User: The target is Restriction endonuclease type IV Mrr domain-containing protein, from Thermococcus.

Target sequence: MEGFKIKIKALTNEIIEISEMMGFKAVKELFTRDGARIDLAILKENEKILAIEFENSYKWIKQRVLYNAIKAHRDGFNRLWIVYPFNNKPLKNSWVGSFIEELGVEIEVVHPKEIGKKLKEFLKSL

Starting antibody Fv, each chain numbered sequentially: VH: QVQLVQSGAEVKKPGASVKVSCKAFGYTFTFYYMHWVRQAPGQGLEWVGWIDPELGETRYAQKFQGRVTMTRDTSISTAYMELSRLRSDDTAVYYCARALEGDSPVLGSWGQGTMVTVSS VL: DIQMTQSPSSVSASVGDRVTIACQASQYIYDGLNWYQQRPGKAPQLLIYAADSLASGVPSRFSGSGSGTDFTLTINSLQPEDFATYYCQQGDDYPLTFGGGTKLEIK

The predicted pose of the binder on its target:
Amino acid sequence: MEGFKIKIKALTNEIIEISEMMGFKAVKELFTRDGARIDLAILKENEKILAIEFENSYKWIKQRVLYNAIKAHRDGFNRLWIVYPFNNKPLKNSWVGSFIEELGVEIEVVHPKEIGKKLKEFLKSL
Amino acid sequence: QVQLVQSGAEVKKPGASVKVSCKAFGYTFTFYYMHWVRQAPGQGLEWVGWIDPELGETRYAQKFQGRVTMTRDTSISTAYMELSRLRSDDTAVYYCARALEGDSPVLGSWGQGTMVTVSS
Amino acid sequence: DIQMTQSPSSVSASVGDRVTIACQASQYIYDGLNWYQQRPGKAPQLLIYAADSLASGVPSRFSGSGSGTDFTLTINSLQPEDFATYYCQQGDDYPLTFGGGTKLEIK
């Protein structure tokens, strides 16, 4: 379990550095009004840009992704990235994907090795 | 209850092909990937690949690429694995195994196995 | 490909004993380690997934632990039905790969 904590901390720091260098604010453990917590949020002034959740296990992954999408939606995020290290595709061929689209949340599953590049590209496009 | 029922044992000559079937019961066939795993006599387990039964998409271990074809018939909840250009070291029990959840890399339910013997 | 090394290859034990089986991955796989039990002449059955989660219907005398590269299956108070071959399997990357197996025999 210590290895997971170290990797999450490193990824969080990388995301914060990228976001702040590009003029965005990164907030760790963003508290929602109903007592839930989003792992990492990217903000710009008055705008909620991106919610990020770390999922380092494939157990119950579809249920956890659905919960994360509901948290993001309820807190006003229209974009959610699930940082997930396994090569299976938990949203493919599932009711979870269809339901999340109905909520209006654009969700992506992103590998830890790709997060830095993907985040830079995404934030640049804004 | 989840049950996977496989076709019967096959005896083949080198160079032939074999097609093993796996009929699914007790769940929605298209919601879960079907994996195929083989076990040579007295040996361990070797992953062959998977099929997404909803879309028909497949993934094979590199050593089988070009010799294996996985298909399915959703109308009868049945997955198939065909292995061509058989050789003696393809002799094994071939198992189908359903993913535990959707496309998870966990093999939750297993068929009874199909013995394929390749002999000259 | 991720290589999975199990140890020992076999172990003799008595009913009531505690047995520990080790599995090591050739690279970091998070908690992406599953365990299977195969009784003689039968298909494998899922025992533990994601390092430490018991599959449905698996007795609590089975437990899994570890993360990263080093994983352990522990069987407390062995029962006659536990004498079987045990396989670990990594679920991190394709191709999915198994350990060589550990045969648990009655002493």

Model: Every structure and binding outcome here is predicted; none is measured.

User: Heavy-chain Asp52 hydrogen-bonds to target Asn93, while heavy-chain Glu101 has no consistent contact. Gain, loss or no change from p.Asp52Thr with p.Glu101Met?

Model: A large predicted loss, with no reliable binding pose. Removing two negative charges may hurt at this lysine-rich site, but neither mutation can be blamed alone.

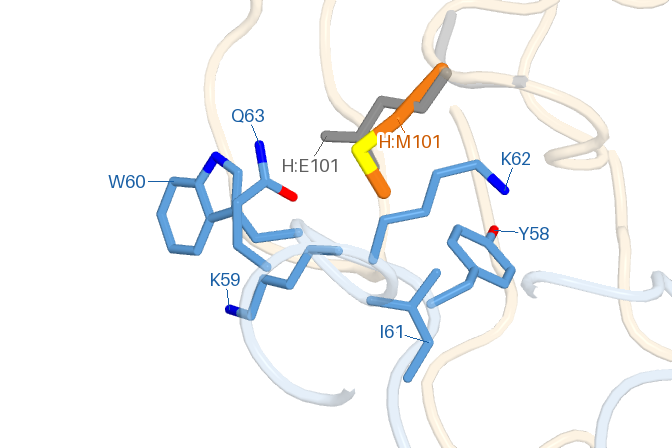
Heavy-chain p.Glu101Met overlaid on the earlier pose, with the old side chain gray, the new one orange and target Tyr58 through Gln63 blue. Throughout, dashed lines are the polar contacts of just the one model drawn; the text counts only contacts that most of the models share.

User: Light-chain Ala50 rests against target Tyr58 and Lys59. Does the p.Ala50His variant hold on as well as the starting design?

Model: No, it is predicted to hold on far less well. Its contacts are uncertain, but histidine's ring probably needs more room than alanine's methyl has.

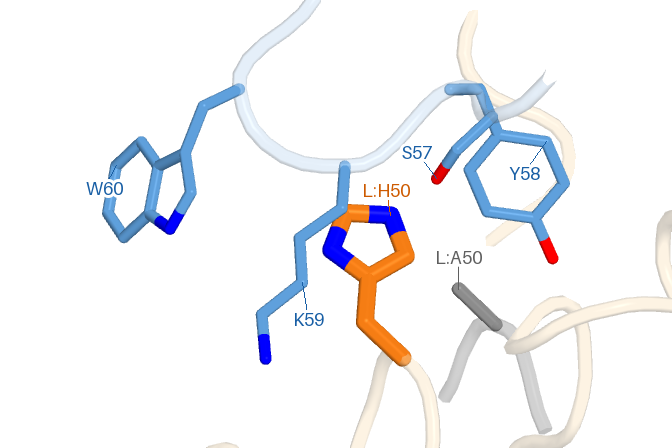
Light-chain p.Ala50His beside target Ser57 through Trp60.

User: Light-chain Gly32 grazes target Tyr58 and Phe86. Characterise the binding outcome of p.Gly32Val.

Model: Impaired binding is predicted, without a dependable pose. Valine may crowd those rings or strain a loop shape that glycine allows.

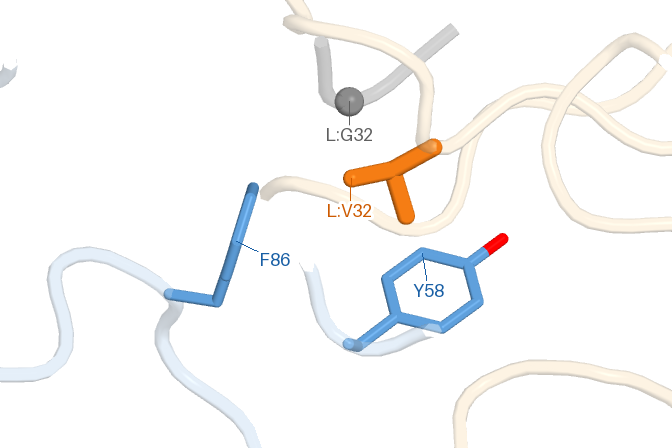
Light-chain p.Gly32Val with target Tyr58 and Phe86.

User: Next to that glycine, light-chain Leu33 brushes target Tyr58. Does light-chain p.Gly32Tyr with p.Leu33Met improve binding?

Model: No, predicted binding is far worse, and the placement is unclear. Crowding at position 32 would fit both variants, though the methionine may contribute.

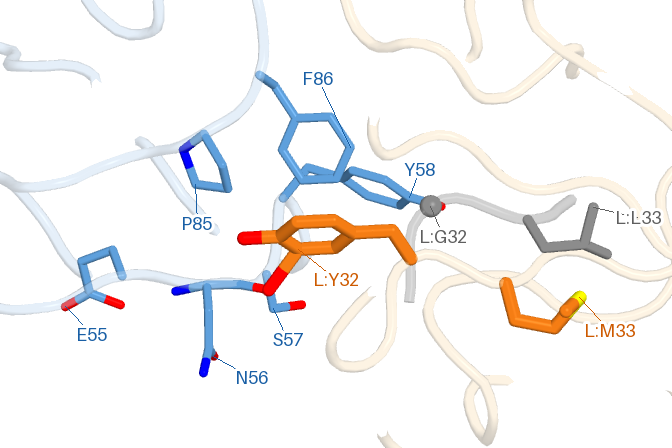
Light-chain p.Gly32Tyr and p.Leu33Met near target Tyr58, Pro85 and Phe86.

User: Heavy-chain Leu55 only just reaches target Lys92 and Asn93. Gain, loss or no change from p.Leu55Asp?

Model: A predicted gain. Asp55 forms a salt bridge with target Lys92, and heavy-chain Asp103 gains one with target Lys62. A carboxylate likely suits this charged patch better than a hydrophobic side chain. This becomes the best design so far.

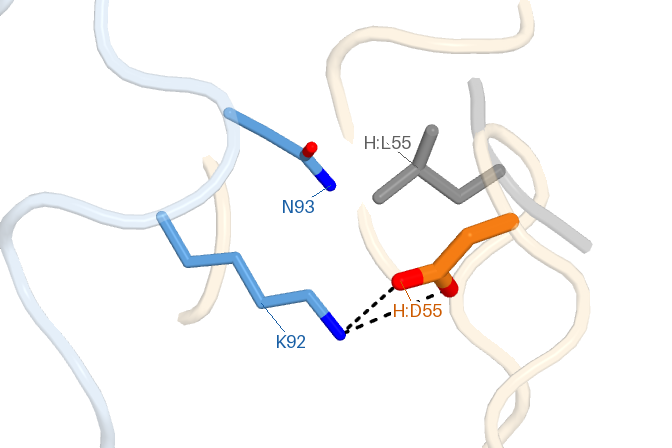
Heavy-chain p.Leu55Asp with target Lys92 and Asn93.

User: In that design, light-chain Tyr28 lies against target Gly3, Phe4 and Lys7 and hydrogen-bonds to Phe4's backbone. Heavy-chain Glu101 still lacks a regular partner. Does light-chain p.Tyr28Glu with heavy-chain p.Glu101Trp preserve the hold?

Model: No, the modelled hold is far weaker, and no trustworthy pose emerges. Losing tyrosine's ring, adding tryptophan's bulk, or both could be responsible.

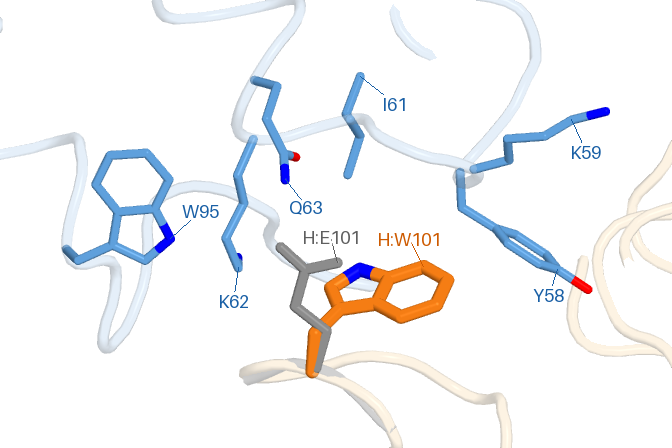
Heavy-chain p.Glu101Trp overlaid on the earlier pose, near target Tyr58, Lys59, Lys62 and Trp95.

User: Heavy-chain Asp52 now makes a salt bridge with target Lys92 besides its hydrogen bond to Asn93. Characterise the outcome of p.Asp52Arg.

Model: Severely impaired binding is predicted. The new contacts are unresolved, but arginine probably repels the lysine. Both variants lacking this aspartate fare badly, suggesting its charge matters.

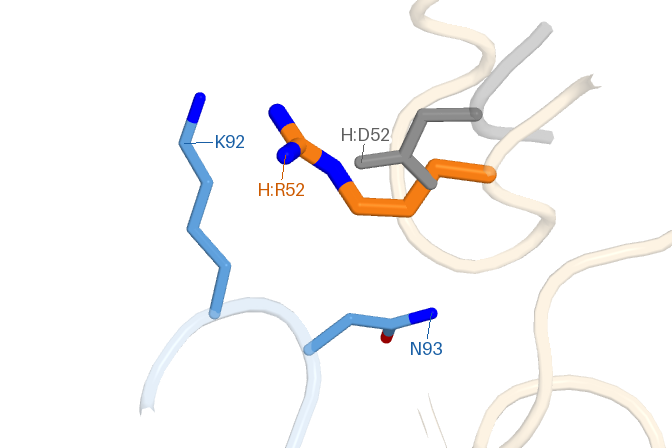
Heavy-chain p.Asp52Arg with target Lys92 and Asn93.

User: Heavy-chain Val106 sits against target Tyr58. Does p.Val106Phe make the antibody bind better?

Model: No, it is expected to bind far worse and cannot be placed reliably. The space beside the tyrosine may be too tight for another ring.

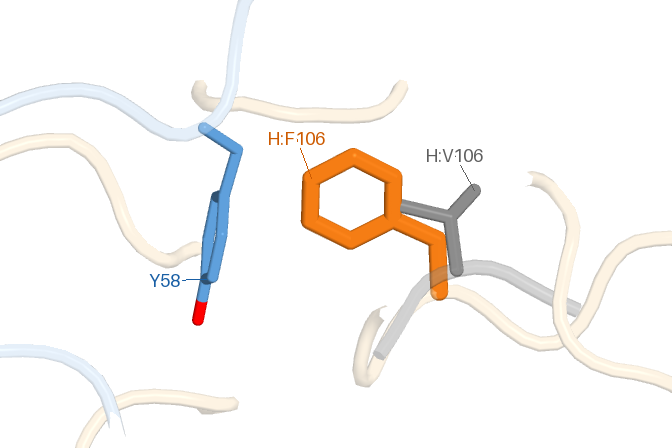
Heavy-chain p.Val106Phe beside target Tyr58.

User: Heavy-chain Phe31 has no persistent target contact, and light-chain Asp93 hydrogen-bonds to target Asn87. Gain, loss or no change from p.Phe31Lys with p.Asp93Glu?

Model: A predicted gain. Lys31 also finds no steady partner, and Glu93 merely skims target Asn87 and Lys113, but light-chain Tyr94 gains a backbone hydrogen bond to Asn87. That bond may help, though the contacts don't clearly explain the gain or single out either mutation. Both carry forward into the best design so far.

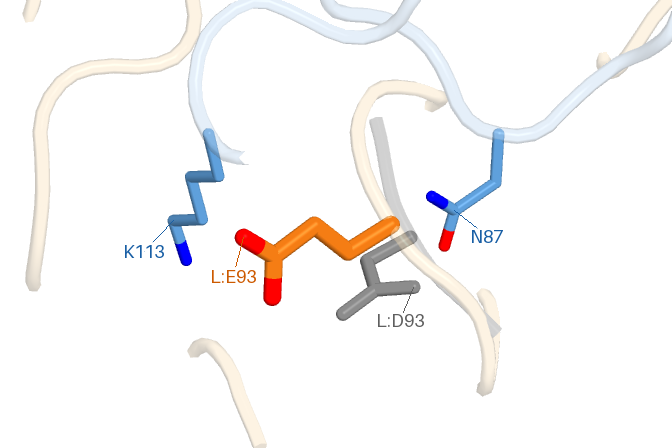
Light-chain p.Asp93Glu with target Asn87 and Lys113.

User: Back at the valine against target Tyr58, does the heavy-chain p.Val106Ile variant hold on as well as the best design so far?

Model: No, its computed hold is far weaker, with no settled pose. Isoleucine adds just one carbon, which suggests a very snug fit.

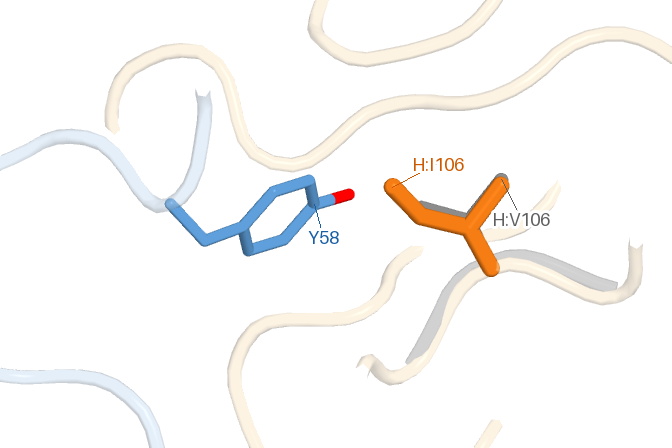
Heavy-chain p.Val106Ile beside target Tyr58.

User: Characterise the outcome of heavy-chain p.Val106Glu, at that same contact.

Model: Greatly impaired binding is predicted, and the contacts cannot be assigned. Burying a charge may be costly, but all three replacements are larger than valine, so size is the likelier common cause.

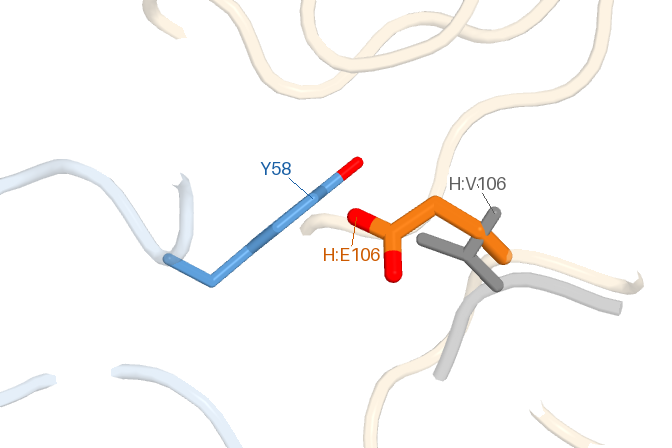
Heavy-chain p.Val106Glu beside target Tyr58.

User: Heavy-chain Glu57 forms salt bridges with target Lys89 and Lys92. Does p.Glu57Tyr improve binding?

Model: No, predicted binding drops sharply, leaving the pose in doubt. Neutral tyrosine presumably cannot replace the attraction to those lysines.

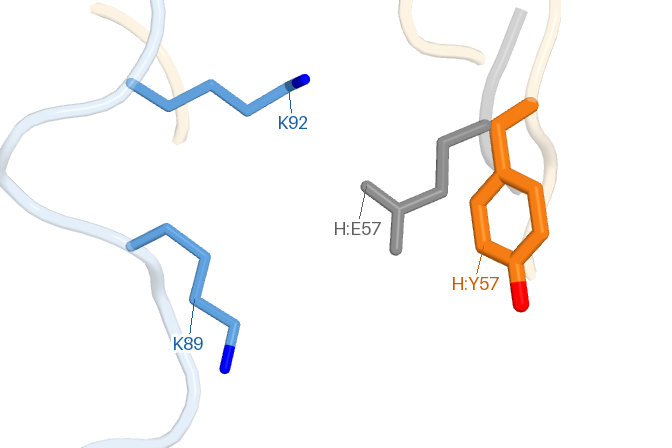
Heavy-chain p.Glu57Tyr with target Lys89 and Lys92.

User: Heavy-chain Ser104 lightly contacts target Asn88. Gain, loss or no change from p.Ser104Leu?

Model: Essentially no predicted change. Leu104 only brushes target Tyr58, Ile61 and Asn88. Heavy-chain Asp103 settles against target Asn88 but loses its salt bridge with Lys62, so the effects may cancel. The mutation is not kept.

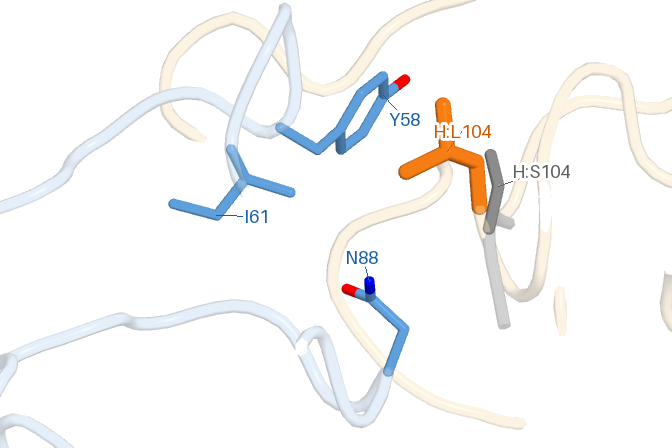
Heavy-chain p.Ser104Leu with target Tyr58, Ile61 and Asn88.

User: Light-chain Asp92 leans on target Phe86, and its backbone hydrogen-bonds to that of target Asn87. Does the p.Asp92Leu variant hold on as well as before?

Model: Yes, and it is predicted to hold on better. Leu92 keeps both interactions and also reaches target Pro85, although light-chain Tyr30 loses contact with target Lys7. Leucine likely suits the nonpolar proline and phenylalanine rings better than a carboxylate does. The mutation is kept.

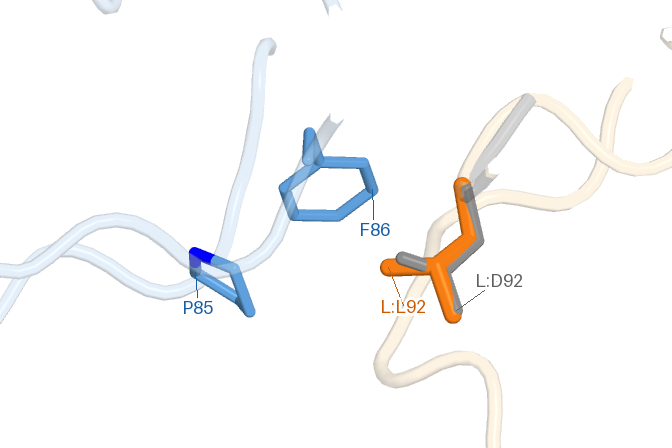
Light-chain p.Asp92Leu with target Pro85 and Phe86.

User: Which design is best overall?

Model: The one combining heavy-chain p.Phe31Lys and p.Leu55Asp with light-chain p.Asp92Leu and p.Asp93Glu. Its interface is confidently modelled, and its predicted binding is far better than the starting design's.

Its sequence: VH: QVQLVQSGAEVKKPGASVKVSCKAFGYTFTKYYMHWVRQAPGQGLEWVGWIDPEDGETRYAQKFQGRVTMTRDTSISTAYMELSRLRSDDTAVYYCARALEGDSPVLGSWGQGTMVTVSS VL: DIQMTQSPSSVSASVGDRVTIACQASQYIYDGLNWYQQRPGKAPQLLIYAADSLASGVPSRFSGSGSGTDFTLTINSLQPEDFATYYCQQGLEYPLTFGGGTKLEIK

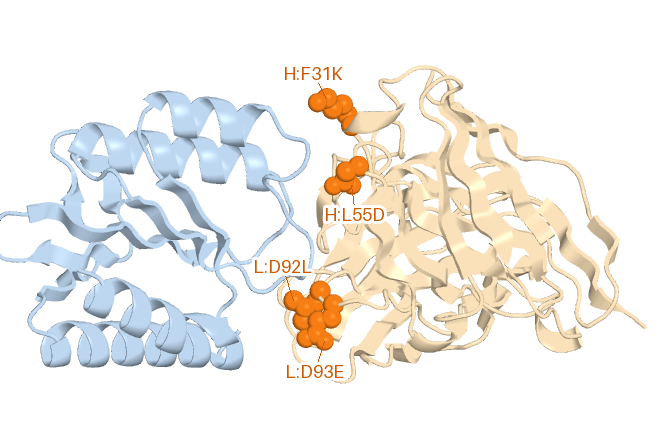
The whole final complex, with the target pale blue, the antibody pale orange and side chains that differ from the start as orange spheres.

User: What does this target want from a binder?

Model: The predictions favor acidic side chains facing its lysines. Heavy-chain Asp52, Asp55 and Glu57 gather around target Lys92, with Glu57 also reaching Lys89. Heavy-chain Asp103 pairs with target Lys62, and light-chain Asp52 with target Lys59.

Nonpolar patches take aromatic or hydrophobic partners: light-chain Tyr28 and Tyr30 at target Phe4, and light-chain Leu92 at target Pro85 and Phe86, beside backbone hydrogen bonds to Asn87.

Around target Tyr58, the predictions favor compact residues: heavy-chain Val106 and light-chain Gly32 and Ala50, alongside the unvaried heavy-chain Pro105 and light-chain Asn34. Avoid enlarging those first three, and avoid removing or reversing the negative charges that face target Lys89 and Lys92.